# Shaping a nanobody against a MerR family regulator

The target is a MerR family transcriptional regulator from Burkholderiales, possibly just one domain of it.

Target sequence: MSTHFYTPPDVLEAQALSLEELARACRMDSHWVIERVSTGILQCDAGCDAQNLSAHTSWRFSTHTVIRARRIADLERIFDADPQLAALTADLMEEVRQLRKQIKA

Starting nanobody, numbered sequentially along the chain: EVQLQASGGGFVQPGGSLRLSCAASGAPPNFDGMGWFRQAPGKEREFVSAIRWIGPTPHYYADSVKGRFTISRDNSKNTVYLQMNSLRAEDTATYYCAWIGVDLSLRIKLYWGQGTQVTVSS

Modelled complex:
Amino acid sequence: MSTHFYTPPDVLEAQALSLEELARACRMDSHWVIERVSTGILQCDAGCDAQNLSAHTSWRFSTHTVIRARRIADLERIFDADPQLAALTADLMEEVRQLRKQIKA
Amino acid sequence: EVQLQASGGGFVQPGGSLRLSCAASGAPPNFDGMGWFRQAPGKEREFVSAIRWIGPTPHYYADSVKGRFTISRDNSKNTVYLQMNSLRAEDTATYYCAWIGVDLSLRIKLYWGQGTQVTVSS
């Protein structure tokens, strides 16, 4: 018996964070988030190509991006890591985590 | 155990170019990066650039070197290269090759080679 819970769009939208909410979740200011998006370290998941291109207030970030951003913020803060080194490390950690799930399957 | 040997350093005038090489032996598989750190006299060691060992890979550059340095790898030779263009006096440092790994407990491990000196001076 396989029960598939389809994730409805309102659950994703309810969990999607604004710029200010993401900054708060990372314990960083909004400029930190804007800079990491502009350099490609973080991705804006919604609202970033709306007709008001300069309005950061429409940006939304998925749960996946929130988890990644918090990890990067922690690496930068705890280890004084360069943002690019923190991004590399976050990428490597995610790959290890995914492989561990596959091995256990 | 990973063993790393950096080479290719030297003297160069501002605006010049150098290419560093780092050969690795005993490399563990999979979820590792290779990269470069540098340390100038009286300063702490700082990140320069890194590349992931396997997979579709972004290249990672510190802001201070972005656009001037290019990292690449040759997996058939277990070697990483750092092409350094438009060198400046502030790039003067000992450059260290590093293997950056993440273990199954998600802990970061760094393995260091011996450094190679880069001196940018008139």
């Amino acid at each position: 018996m396989s029960t598939h819970f389809y994730t409805p769009p309102d659950v994703l939208e309810a969990q999607a964070l604004s710029l200010e909410e993401l900054a708060r979740a990372c314990r960083m200011d909004s400029h930190w988030v804007i800079e990491r998006v502009s350099t490609g370290i973080l991705q804006c998941d919604a609202g970033c190509d709306a007709q008001n291109l300069s309005a950061h207030t429409s940006w939304r970030f998925s749960t996946h991006t929130v988890i990644r951003a918090r990890r990067i913020a922690d690496l930068e803060r705890i280890f004084d890591a360069d943002p690019q080194l923190a991004a590399l490390t976050a990428d490597l950690m995610e790959e290890v985590r995914q492989l561990r799930k596959q091995i256990k399957a | 155990e990973v063993q790393l040997q950096a080479s290719g350093g030297g003297f160069v005038q501002p605006g010049g170019s150098l290419r560093l090489s780092c050969a690795a032996s005993g490399a563990p598989p999979n979820f590792d990066g290779m990269g470069w750190f540098r340390q100038a006299p009286g300063k702490e060691r700082e990140f320069v650039s890194a590349i992931r060992w396997i997979g579709p890979t972004p290249h990672y550059y510190a802001d201070s070197v972005k656009g001037r340095f290019t990292i690449s790898r040759d997996n058939s030779k277990n070697t990483v290269y750092l092409q350094m263009n438009s060198l400046r006096a502030e790039d003067t440092a000992t450059y260290y090759c590093a293997w950056i790994g993440v273990d199954l407990s998600l802990r970061i491990k760094l393995y260091w080679g011996q450094g190679t000196q880069v001196t940018v001076s008139s």

Every structure and outcome here comes from computer prediction, and none has been measured in a lab.

## The binder against the target's Leu85 to Val96

What happens when the binder's CDR3 takes two edits, isoleucine 100 to leucine and leucine 106 to arginine? The design ranks far worse than the baseline, the best design so far. Ile100 grazes the target's Leu85, Leu88 and Leu92, while Leu106 rests on Met93 and Val96, and the variant has no reliable placement. A charge on that greasy surface may be costly, but either edit could be responsible.

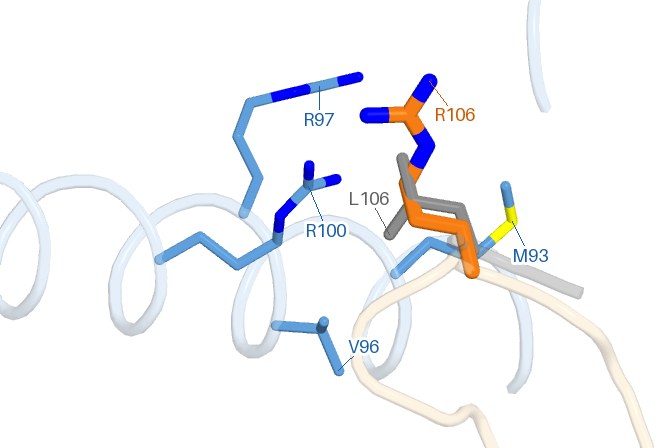
Leucine 106 to arginine beside Met93, Val96, Arg97 and Arg100, with the old side chain gray, the new one orange and target residues blue. Here and below, any dashes link polar atoms that lie close in one sampled model; the text goes by what most predictions agree on, which may be fewer bonds.

How about proline 58 to leucine in CDR2, with isoleucine 100 to arginine? Predicted binding weakens sharply, and the docking becomes uncertain. Pro58 only brushes the target's Asp91. Arginine at 100 would bring a charge among the target's leucines, a plausible but unisolated cause.

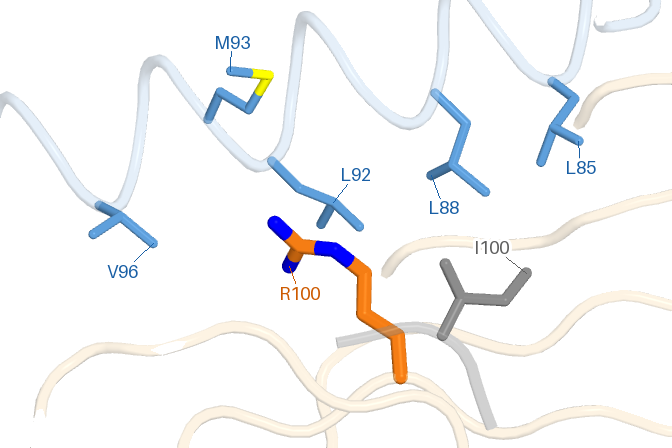
Isoleucine 100 to arginine, overlaid on the earlier pose near the target's Leu85, Leu88 and Leu92.

Does alanine 50 to tyrosine, also in CDR2, make a difference? It ranks far worse. The binder's Ala50 lightly touches the target's Leu88, and with tyrosine no convincing complex forms. The gap may fit a methyl group but not a ring.

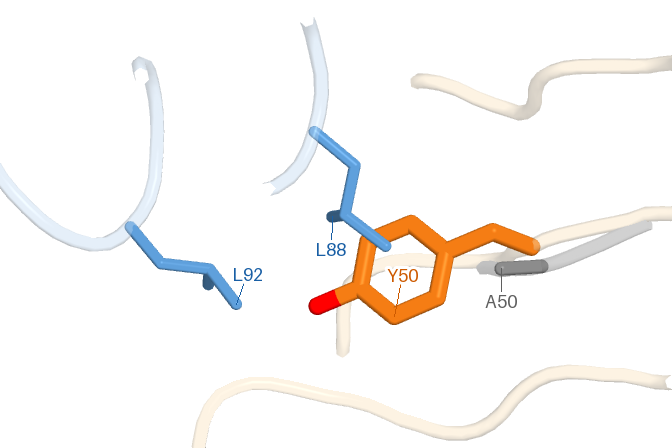
Alanine 50 to tyrosine, overlaid on the earlier pose near the target's Leu88 and Leu92.

And glycine 33 to tyrosine in CDR1, paired with proline 58 to tryptophan? This round also falls far below the baseline. The original residues skim the target's Leu92 and Asp91, respectively, and the variant cannot be placed with confidence. Either ring could crowd the interface.

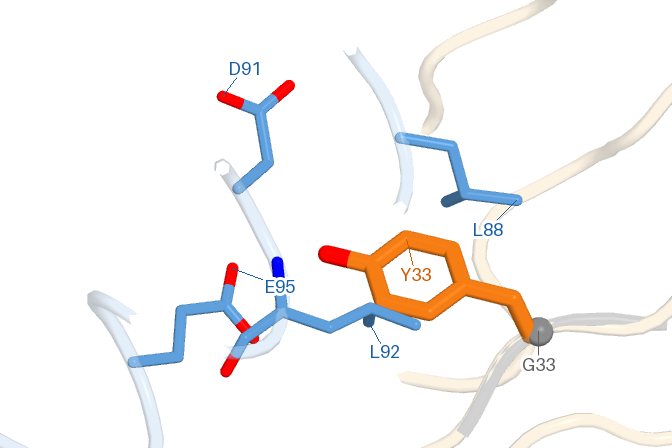
Glycine 33 to tyrosine, overlaid on the earlier pose near the target's Leu88, Asp91, Leu92 and Glu95.

## CDR2 and CDR3 near the target's Glu95 and Val96

What does arginine 52 to tyrosine do in CDR2? It is predicted to weaken binding greatly. The binder's Arg52 lies against the target's Leu88 and Leu92 and forms a salt bridge with Glu95. Tyrosine, which yields no dependable pose, lacks both the charge and the flexibility that seem to suit this spot.

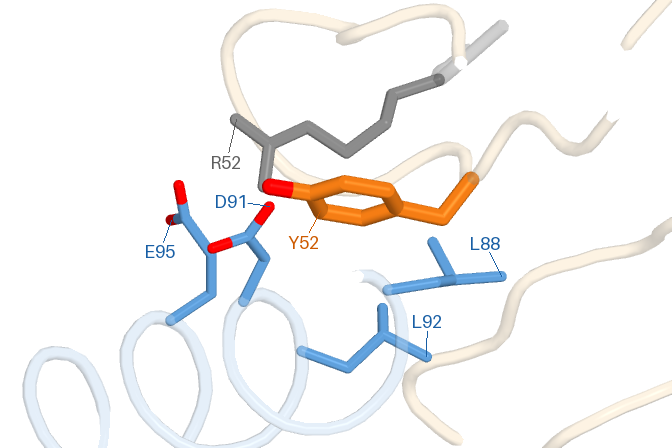
Arginine 52 to tyrosine, with the target's Leu88, Asp91, Leu92 and Glu95.

What follows from aspartate 103 to methionine and leucine 104 to glutamine in CDR3? The pair ranks far worse. Asp103 grazes the target's Val96, and Leu104 hydrogen-bonds through its backbone to the target's Arg100. A new side chain could in principle keep that bond, so the contacts don't explain why the docking turns unreliable.

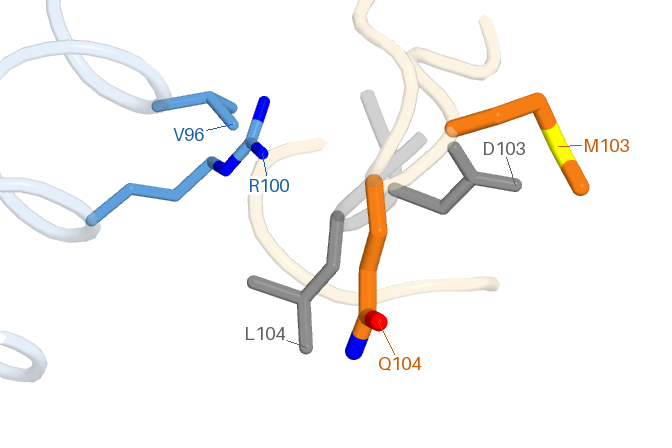
Aspartate 103 to methionine and leucine 104 to glutamine, with the target's Val96 and Arg100.

How does arginine 52 to asparagine fare? It ranks worse. Short and neutral, Asn52 loses the Glu95 salt bridge and only brushes the target's Leu92. Other contacts shift: the binder's Phe37, Ile54 and Ile100 gain Asp82, Glu95 and Thr89, respectively, while Phe47 loses Leu85 and Tyr60 loses Gln84 and Ala87. The gains apparently fail to compensate.

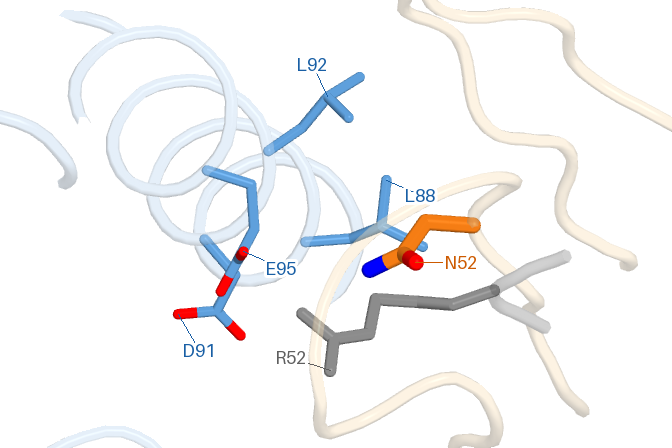
Arginine 52 to asparagine, with the target's Leu88, Asp91, Leu92 and Glu95.

What about valine 102 to asparagine in CDR3? Predicted binding drops steeply, leaving no trustworthy placement. The binder's Val102 nestles among the target's Leu92, Met93 and Val96. A polar amide there would probably give up its bonds to water without finding new partners.

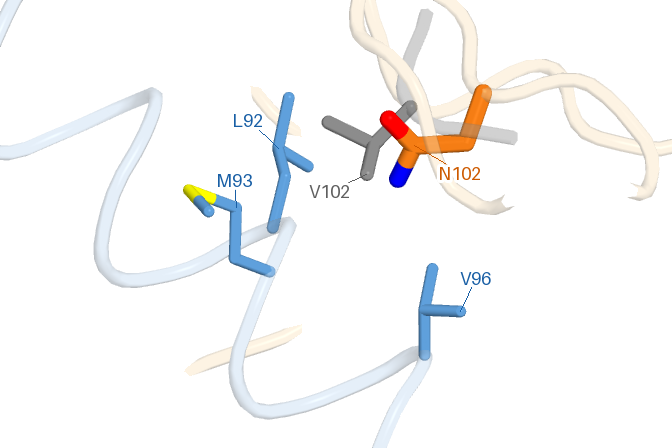
Valine 102 to asparagine, overlaid on the earlier pose near the target's Leu92, Met93 and Val96.

Where does arginine 52 to lysine land? About level with the baseline, which keeps its arginine. Lys52 loses the packing against the target's leucines but preserves the salt bridge to Glu95. Alongside tyrosine and asparagine, this suggests that a positive charge with enough reach matters most here.

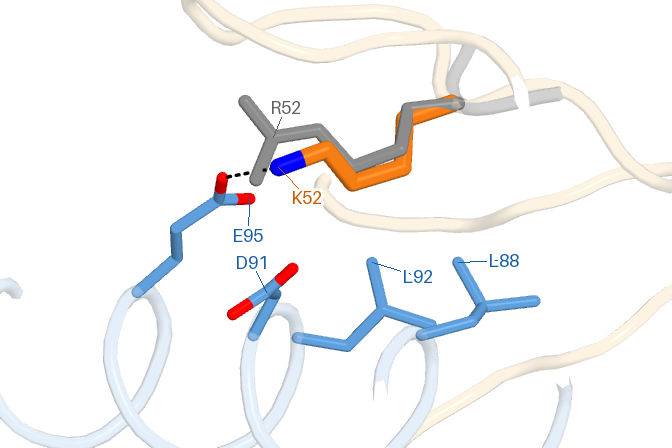
Arginine 52 to lysine, with the target's Leu88, Asp91, Leu92 and Glu95.

## The loops facing the target's Met93 to Arg100

What comes of proline 58 to threonine with leucine 106 to tyrosine? The design ranks better, and both edits enter the baseline. Thr58 has no lasting target contact. Tyr106 keeps the target's Met93 and Val96 and extends to Arg97 and Arg100, while the binder's Arg52 now also leans on Glu95. A ring can cover both hydrophobic side chains and arginine stems, making tyrosine the likelier contributor, though it is not tested alone.

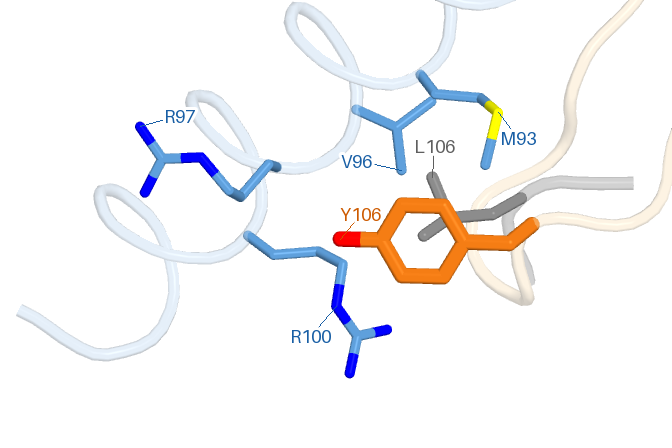
Leucine 106 to tyrosine, with the target's Met93, Val96, Arg97 and Arg100.

Next, what of proline 56 to isoleucine in CDR2 and tyrosine 106 to arginine? Together they rank far worse, with no credible docking. Pro56 makes no steady target contact but may shape its loop. Arg106 would replace the ring with a positive charge beside the target's Arg97 and Arg100. Repulsion would fit both rounds with arginine here, although each includes another edit.

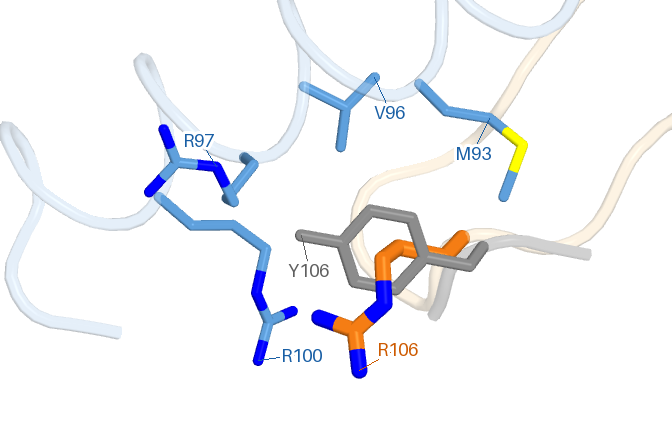
Tyrosine 106 to arginine, with the target's Met93, Val96, Arg97 and Arg100.

Does isoleucine 54 to serine change things in CDR2? It is predicted to strengthen binding and joins the baseline. The binder's Ile54 merely grazes the target's Glu95, whereas Ser54 hydrogen-bonds to it. A small hydroxyl seems a better neighbor for a carboxylate than a branched hydrocarbon.

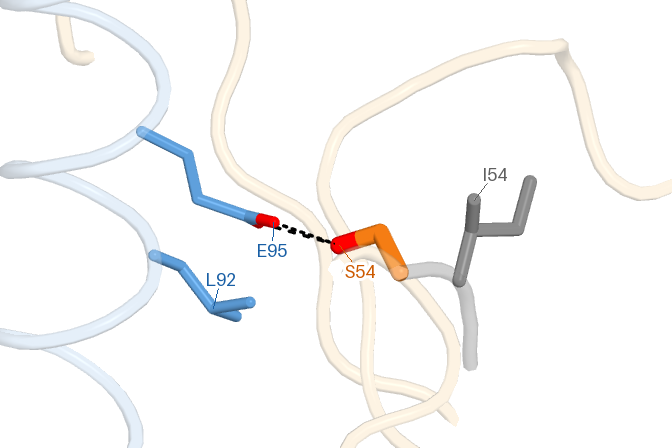
Isoleucine 54 to serine, with the target's Leu92 and Glu95.

## CDR1 and the far end of CDR3

How does the binder respond to aspartate 32 to asparagine in CDR1? Its ranking holds about steady, and the edit is not kept. Both residues just skim the target's Leu92, so the negative charge appears to matter little.

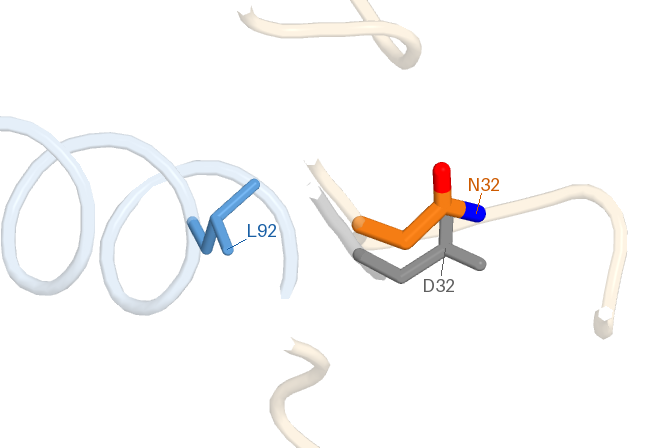
Aspartate 32 to asparagine, with the target's Leu92.

What if phenylalanine 31 to alanine, aspartate 32 to serine and isoleucine 108 to proline come together? The trio ranks better and becomes the baseline. Phe31 covers the target's Glu95, Val96 and Leu99, whereas Ala31 sits against Leu92 and Glu95. Ser32 still only brushes Leu92. In CDR3, Pro108 retains isoleucine's contact with Thr89 and adds Phe79 and Met93. Its compact ring may suit that hydrophobic patch, and CDR1 may settle closer, but no single edit can claim the gain.

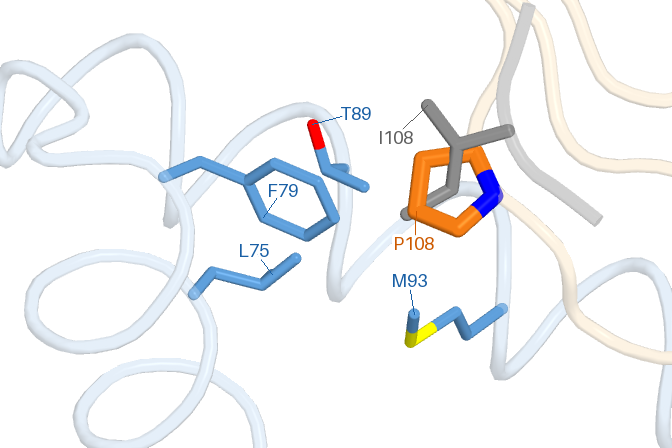
Isoleucine 108 to proline, with the target's Leu75, Phe79, Thr89 and Met93.

What is the effect of glycine 33 to phenylalanine alone? The design ranks far worse and no longer docks convincingly. The binder's Gly33 sits just within reach of the target's Leu92. As with the earlier tyrosine, there may be no room for a ring, or the loop may need glycine's backbone freedom.

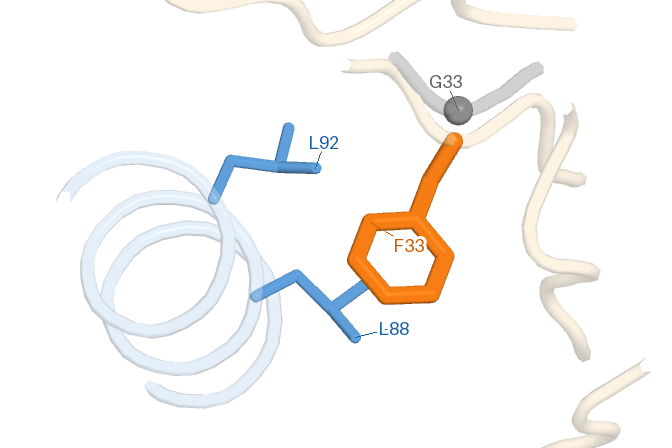
Glycine 33 to phenylalanine, overlaid on the earlier pose near the target's Leu88 and Leu92.

And asparagine 30 to glycine in CDR1, with serine 105 to aspartate and lysine 109 to tyrosine in CDR3? The combination is predicted to weaken binding substantially and is dropped. Gly30 gives up asparagine's contact with the target's Leu99. The binder's Ala31 also loses Leu92 and Glu95, and Arg52 loses a contact with Asp91. Asp105 gains only a glancing touch on the target's Arg100, and position 109 has no steady contact either way. A loosened CDR1 could explain the fall, though the edits are not separated.

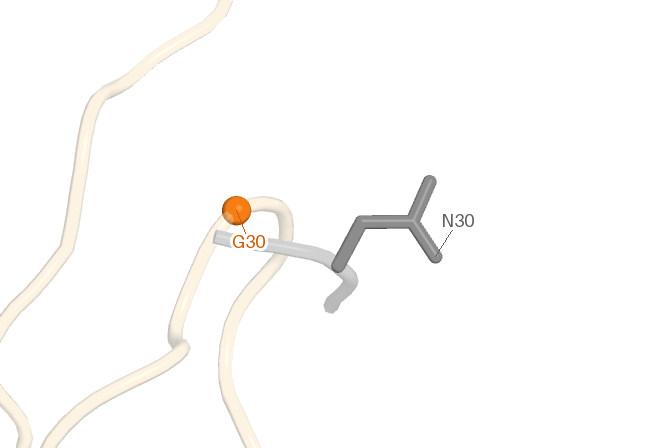
Asparagine 30 to glycine, with the old binder overlaid on the new pose and no target residue near enough to draw.

## What this target wants from a binder

The best design ranks far better than the start and has a confidently predicted interface. It carries phenylalanine 31 to alanine, aspartate 32 to serine, isoleucine 54 to serine, proline 58 to threonine, leucine 106 to tyrosine and isoleucine 108 to proline.

Its sequence: EVQLQASGGGFVQPGGSLRLSCAASGAPPNASGMGWFRQAPGKEREFVSAIRWSGPTTHYYADSVKGRFTISRDNSKNTVYLQMNSLRAEDTATYYCAWIGVDLSYRPKLYWGQGTQVTVSS

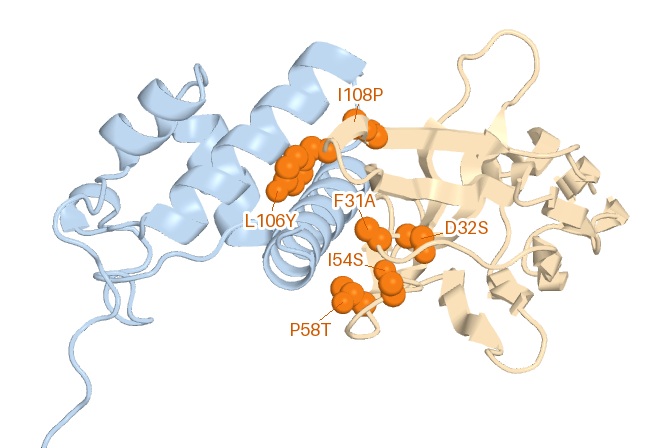
The final complex, with the target pale blue, the binder pale orange and side chains that differ from the start as orange spheres.

The predictions favor hydrophobic cover along the target's helical surface. The binder's Val102 meets Leu92, Met93 and Val96, and Ile100 meets Leu85 and Leu88. An aromatic Tyr106 reaches from Met93 to Arg100, and a compact Pro108 lies against Phe79, Thr89 and Met93, although both arrive with other edits.

At the target's Glu95, the predictions favor a long, positive side chain at binder position 52 and a small hydrogen-bond donor at 54. The binder's Asn30 and Ala31 hold CDR1 against the target, and Leu104's backbone bonds to the target's Arg100. Framework residues Phe37, Phe47 and Tyr60, never edited, cover the stretch from Asp82 to Asp91.

On the binder, the predictions argue against rings at 33 and 50, a polar side chain at 102 and losing the charge at 52. Arginine at 100 or 106 also looks unfavorable, though that evidence comes only from paired edits.